The target is a TnsA endonuclease N-terminal domain-containing protein from Methylobacteriaceae, shown here perhaps as a single domain: MPRRGHQVGRRKPTRTVVPFAGRDGYRMEVPVYRVGGQVVDCESLLEGDFVTIVDAYDRDLVEILEQPLALRIWFAGRFRKWTPDFMLRLGARKPELVEVKTLEALYPEDEAEAAKVEGWWEAVGEAAMRQGFAFSLQTEDEIRIQPLLWNAKLLSRYADDLYPEGLVRRGREALLALPLETSVADLQGLTGGDVDAFALALRLDWLGHVEIDRTAKFCRSSLMRVL

Our starting design is an 87-residue minibinder: MSEKKERRRLVKKLLRSVRRAFTFLVLTSRLSSSSLFSIMLSFQRSLFSKNGATKEEKKEVMKIFRLHYYGNQNSDVVDRLYDAITS

Backbone model:
Amino acid sequence: MPRRGHQVGRRKPTRTVVPFAGRDGYRMEVPVYRVGGQVVDCESLLEGDFVTIVDAYDRDLVEILEQPLALRIWFAGRFRKWTPDFMLRLGARKPELVEVKTLEALYPEDEAEAAKVEGWWEAVGEAAMRQGFAFSLQTEDEIRIQPLLWNAKLLSRYADDLYPEGLVRRGREALLALPLETSVADLQGLTGGDVDAFALALRLDWLGHVEIDRTAKFCRSSLMRVL
Amino acid sequence: MSEKKERRRLVKKLLRSVRRAFTFLVLTSRLSSSSLFSIMLSFQRSLFSKNGATKEEKKEVMKIFRLHYYGNQNSDVVDRLYDAITS
Repeated sequence: MPRRGHQVGRRKPTRTVVPFAGRDGYRMEVPVYRVGGQVVDCESLLEGDFVTIVDAYDRDLVEILEQPLALRIWFAGRFRKWTPDFMLRLGARKPELVEVKTLEALYPEDEAEAAKVEGWWEAVGEAAMRQGFAFSLQTEDEIRIQPLLWNAKLLSRYADDLYPEGLVRRGREALLALPLETSVADLQGLTGGDVDAFALALRLDWLGHVEIDRTAKFCRSSLMRVL
Repeated sequence: MSEKKERRRLVKKLLRSVRRAFTFLVLTSRLSSSSLFSIMLSFQRSLFSKNGATKEEKKEVMKIFRLHYYGNQNSDVVDRLYDAITS
């Protein structure tokens, strides 16, 4: 049985940076709890942040693969090989190939280089579509939007199945007595002083029983919707 | 800074604003595709007008924005935005 309340969030980092002996760089290992705690290898902090966003917010995630395949891309008069950073599958939707790029790499200052980079990603997107994939480019501008990233990291602390099931049941019973538009404070009022209702709300959000207002940094006074 | 470099910096700034706004709305709201389109169109028109974007600059921004969303669940909204802005 998981221990009551006080082990939540203090024992479970949402991701781990692991240097490899004999290699020239870092990679991160990020657990993805929507797919059973599968560890996904990330080659940068930005990639790790992307995976954290996906795990927190894409409740219908059913598959994630790093570097899943290579595509042949017709570009500048020749076939070039491209390996996406990730493939995602959400529910029954067609799989999405994802490239994570820094803004610096995507938007070089030199005009000729910028045109080549744009043409390349256009060719990649078209090739992905022809092969039955969706495609997205993800940059700091998509991944590091605050408070969304901060909130995603907080949700990740409540993603594993160690949160006490008895507290989840108490929370769900309390939700039946609450209006559909409610707050973490209202939940606290119904669950009593022995329960950290903020932690409970985060777990209930992860499980899909509430949606805490994502437009603001999560806190004990956060608004939320009963789902 | 040359005029050309200044205008390329503007295109980059506008594109970043559009991507951030779109991603924020998608992740924080329960908007229908129709509502998402309407809010983003209004936002983009105001953004382009306030910054004096030329027709060519709007087309460049929207072409690149569209590249970010090939065939995903929001691509219909993005295609509609492209058409509305560049027509």

The binder's first helix lies along a largely acidic stretch of the target, including E111, D141 and E142, with Y107 and L148 offering nonpolar surface. Its third helix and the following loop reach the target's helix around E118 and strand at F135 to L137. All the structures and binding effects we will discuss come from computation, with no laboratory measurement behind them. Substitutions are always in the binder, and the parent sequence is the best design at that point.

## Variant 1: L10F+S49E+I64L

We begin with L10F+S49E+I64L. L10 and S49 make no lasting contact with the target, while I64, in the third helix, rests against target Y107 and E118.

Computed binding goes up, and this becomes the parent sequence. L64 keeps only E118, and F10 and E49 stay off the interface. Elsewhere, binder R9 pairs with target E109 and binder H68 hydrogen-bonds to target Y107, although binder K63 loses a salt bridge. The helices may be settling differently, but we cannot credit any one substitution.

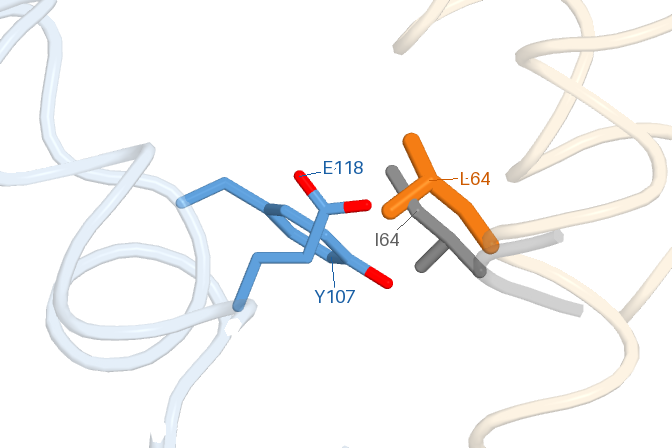
I64L beside target Y107 and E118, with the old side chain gray, the new one orange and target residues blue. Here and below, any dashes link polar atoms that lie close in one sampled model; the text counts only contacts that most of the models share.

## Variant 2: R16F+T28V+Y69V

Next comes R16F+T28V+Y69V. In the first helix, R16 lies against target L103 and forms a salt bridge with D141, and T28 meets target L148, R214 and T215. Y69, in the loop, grazes target F135.

Predicted affinity falls sharply. V28 keeps the same neighbors and V69 makes only light contacts. F16 reaches target L103 and Y107 but cannot pair with D141, so the missing charge is a plausible, unisolated cause.

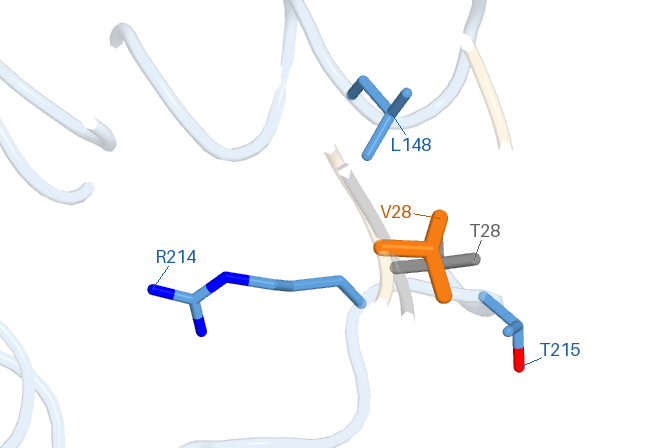
T28V with target L148, R214 and T215.

## Variant 3: R9Y+R19M+R30E

R9Y+R19M+R30E replaces three arginines in and just beyond the first helix. R9 pairs with target E109, and R30 with target E211. R19 bridges to target D141 and E142 and hydrogen-bonds to Y107 and T139.

This variant underperforms in silico. Y9 loses touch with the target, M19 retains only E142, and E30 gains target R225 as a partner but sits near the like-charged E211. Shedding several salt bridges together probably hurts.

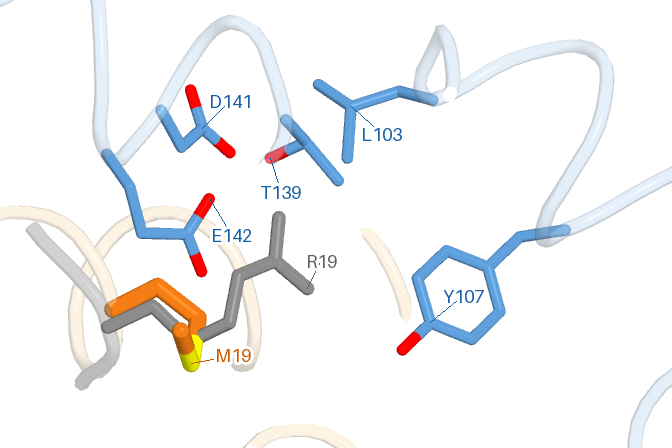
R19M among target L103, Y107, T139, D141 and E142.

## Variant 4: L67I

L67I moves a side-chain branch in the third helix, where the leucine brushes target E118, W121, E122, F135 and L137.

The modelled interaction stays about the same, so we keep the leucine. I67 sits more firmly against the first three, which suggests that either nonpolar shape serves here.

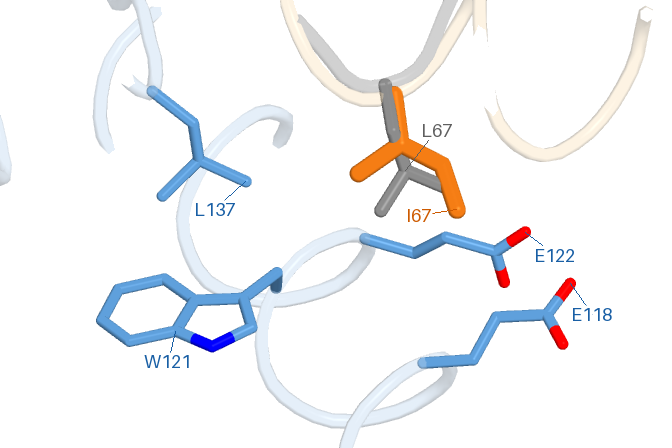
L67I near target E118, W121, E122 and L137.

## Variant 5: R19E

Now consider R19E alone, reversing the charge of the arginine that pairs with target D141 and E142.

The design is predicted to bind more weakly. E19 finds no stable partner, and the binder adopts a different pose. Repulsion from the target's two carboxylates is the likely reason.

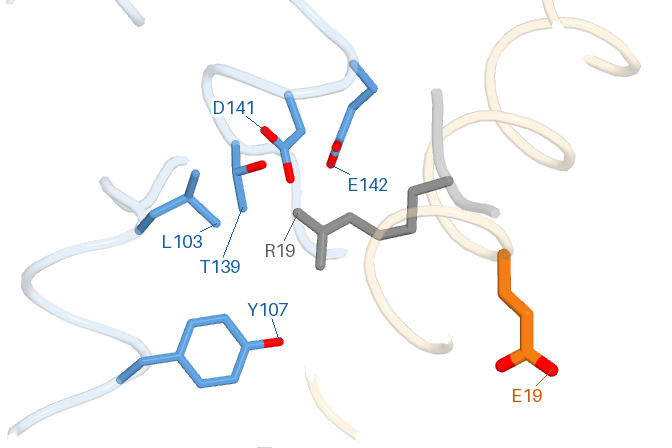
R19E with target L103, Y107, T139, D141 and E142.

## Variant 6: Y70K

Y70K takes us to the loop after the third helix. The tyrosine lies against target G125, M129 and F135, and its backbone hydrogen-bonds to that of F135.

Predicted affinity rises, and we carry K70 forward. Lysine preserves all those contacts, so the ring seems dispensable. Binder N72 gains a hydrogen bond to target E96 and binder L64 meets target Y107, while binder R19 loses its bond to Y107. Positive charge might suit the acidic surroundings, but no new salt bridge appears to confirm that.

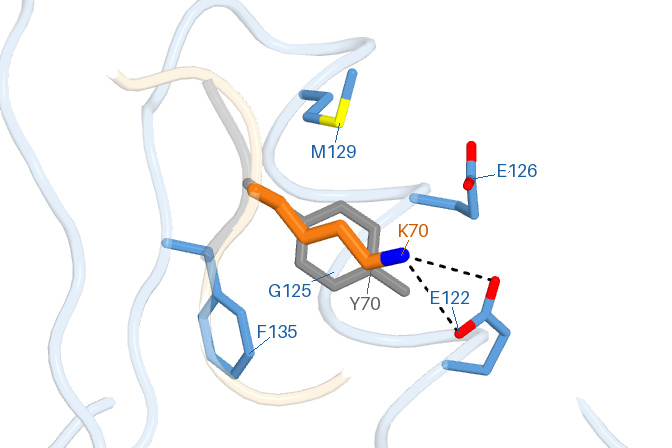
Y70K beside target E122, G125, E126, M129 and F135.

## Variant 7: K5Q

K5Q removes a charge near the start of the first helix, where the lysine only skims target E109.

Computed binding is essentially unchanged, and K5 stays. Q5 has no persistent contact; apparently there was little here to lose.

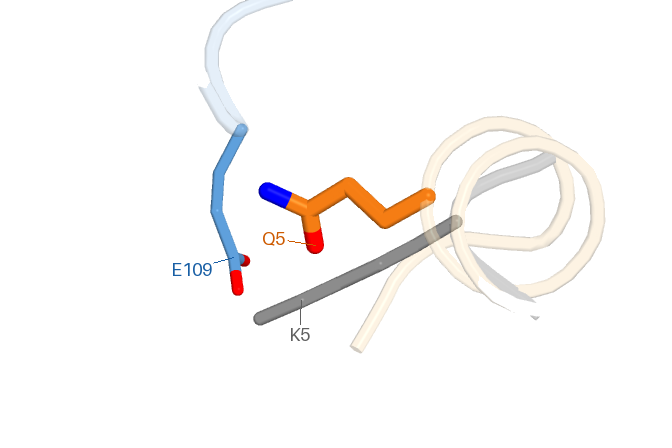
K5Q and target E109.

## Variant 8: R8Y+L27W+G71I

In R8Y+L27W+G71I, R8 starts out against target E111, hydrogen-bonded to the backbone of E109. L27 rests on target Y57 and L148, and the loop residue G71 makes a backbone hydrogen bond to target K94.

The modelled interaction gets much weaker. Y8 moves to target P108 and A114, W27 adds target I53 and D58, and I71 loses the K94 bond. Binder R16, L64 and N72 each lose a contact too. The added bulk or a less flexible loop may disturb the fit, though we cannot separate the effects.

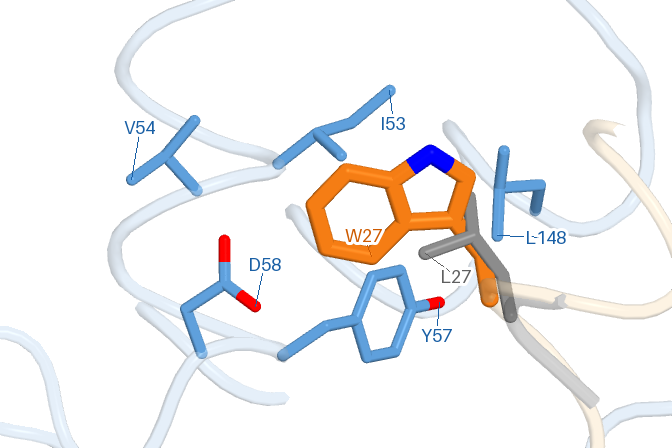
L27W among target I53, V54, Y57, D58 and L148.

## Variant 9: R19L

With R19L we return to the arginine, which now hydrogen-bonds to target T139 and still bridges to D141 and E142.

The leucine outperforms it in silico and enters the parent sequence. L19 lies against both acidic residues without any salt bridge. Meanwhile, binder R16 gains a bridge to target E140, and binder H68 a hydrogen bond to target E142. Perhaps a compact, neutral side chain covers this spot while letting its neighbors take the polar partners. Glutamate would bring repulsion, and the earlier methionine, tested alongside other changes, reached only E142.

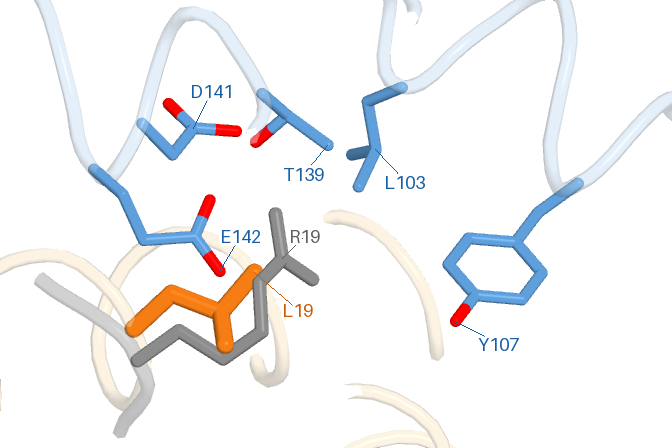
R19L amid target L103, Y107, T139, D141 and E142.

## Variant 10: H68I

H68I changes a third-helix histidine that hydrogen-bonds to target Y107, E142 and the backbone of L137, and also lies against L137.

Computed binding goes down steeply. I68 touches only target L106, the pose shifts, and binder R9, K12 and L15 lose contacts. Isoleucine has no side-chain donor or acceptor, so we can infer that the histidine's network helps hold the binder in place.

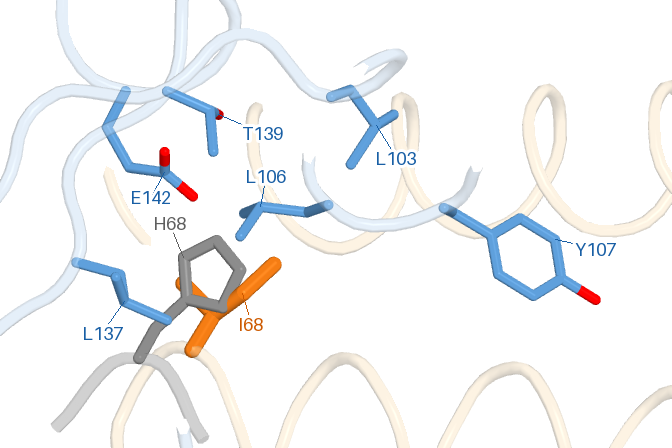
H68I with target L103, L106, Y107, L137, T139 and E142.

## Variant 11: K5A+K12E+N72F

Take K5A+K12E+N72F. K5 is barely at the interface, K12 lies along target Y107 and hydrogen-bonds to its backbone, and N72 hydrogen-bonds to target E96.

This design is predicted to bind far more weakly. None of the new residues holds a contact, the pose moves, and binder K4 and R16 each lose a salt bridge. Since K5Q was tolerated, suspicion falls on the two lost hydrogen bonds and the negative charge added near an acidic surface.

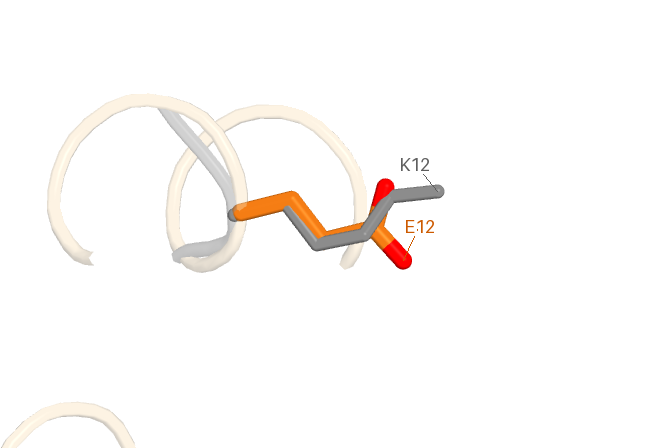
K12E, with the old binder laid onto the new pose and no target residue close enough to draw.

## Variant 12: T28S

T28S removes a methyl group at the end of the first helix, where threonine meets target L148, R214 and T215.

Predicted affinity holds about level, and T28 remains. S28 keeps only R214, and binder L27 loses its backbone bond to that residue. These peripheral contacts seem to count for little.

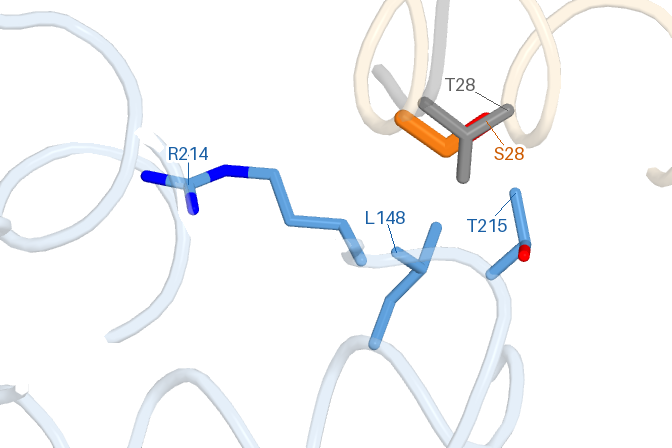
T28S next to target L148, R214 and T215.

## Variant 13: L64R+K70T+N74Y

Here we have L64R+K70T+N74Y. L64 contacts target Y107 and E118, K70 sits on target G125, M129 and F135, and N74, in the fourth helix, has no regular partner.

The variant performs much like the parent sequence in silico and is not adopted. R64 and T70 reproduce the old contacts, including backbone hydrogen bonds to target Y107 and F135, while Y74 remains unengaged. Backbone placement may matter more here than side-chain identity or a charge at 70, though offsetting effects are possible.

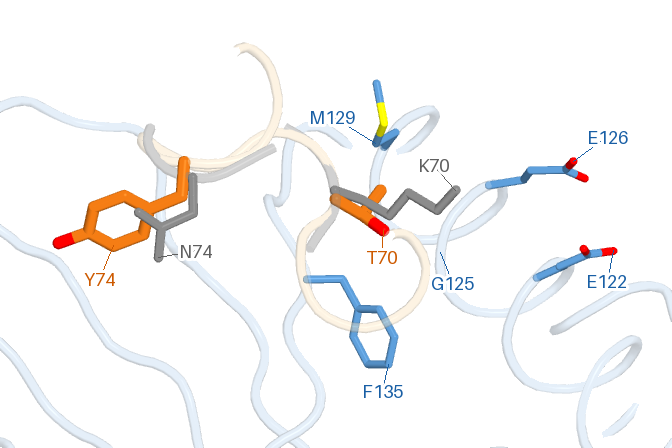
K70T and N74Y, shown with target E122, G125, E126, M129 and F135.

## Variant 14: L15A+L19M+F24I

L15A+L19M+F24I runs along the first helix. L15 touches target Y107, L19 covers target D141 and E142, and F24 lies on target L148 and T215.

The modelled interaction gets weaker. A15 no longer reaches the target, M19 again meets only E142, and I24 moves to target I145. Thinner packing along the helix is a reasonable explanation, without singling out one position.

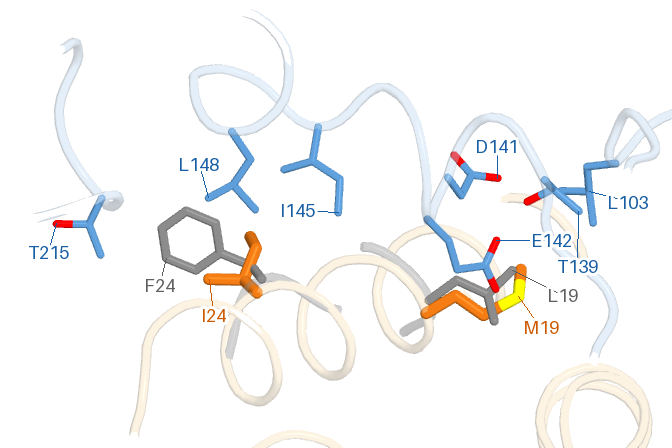
L19M and F24I with target L103, T139, D141, E142, I145, L148 and T215.

## Variant 15: F24L

F24L replaces just the ring that lies on target L148 and T215.

Computed binding hardly moves, so F24 is retained. L24 gives up T215 but keeps L148, suggesting that nonpolar contact there is enough.

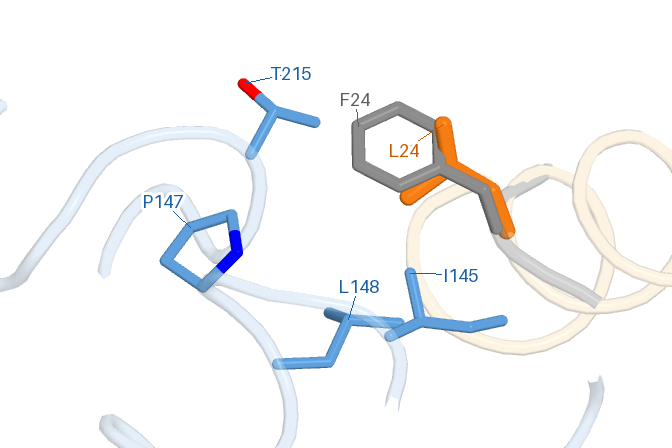
F24L near target I145, P147, L148 and T215.

## What the predictions favor

The best design is variant 9, carrying L10F+R19L+S49E+I64L+Y70K. It has a confidently modelled interface and is predicted to bind far more tightly than the starting design: MSEKKERRRFVKKLLRSVLRAFTFLVLTSRLSSSSLFSIMLSFQRSLFEKNGATKEEKKEVMKLFRLHYKGNQNSDVVDRLYDAITS

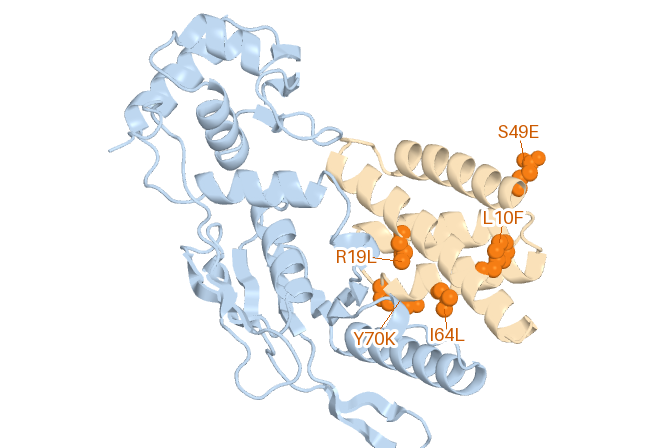
The final complex, with the target pale blue, the binder pale orange and side chains that differ from the start as orange spheres.

The predictions favor a first helix that offers the acidic target positive side chains, notably binder K12, R16 and R20, although their individual roles remain untested. At binder position 19 they prefer leucine, even between carboxylates. They also favor keeping binder L15 on target Y107, and nonpolar residues at 24 and 27 against target L148.

The clearest single requirement is the hydrogen-bonding histidine at binder position 68. Nearby, the loop keeps a backbone bond to target F135, with lysine preferred over tyrosine at 70. Binder positions 5, 28 and 67 tolerate modest changes. The predictions argue against negative charge at 19 and a purely nonpolar residue at 68 and, less certainly, against acid at 12 or trading polar contacts at 8, 16, 71 and 72 for hydrophobic bulk.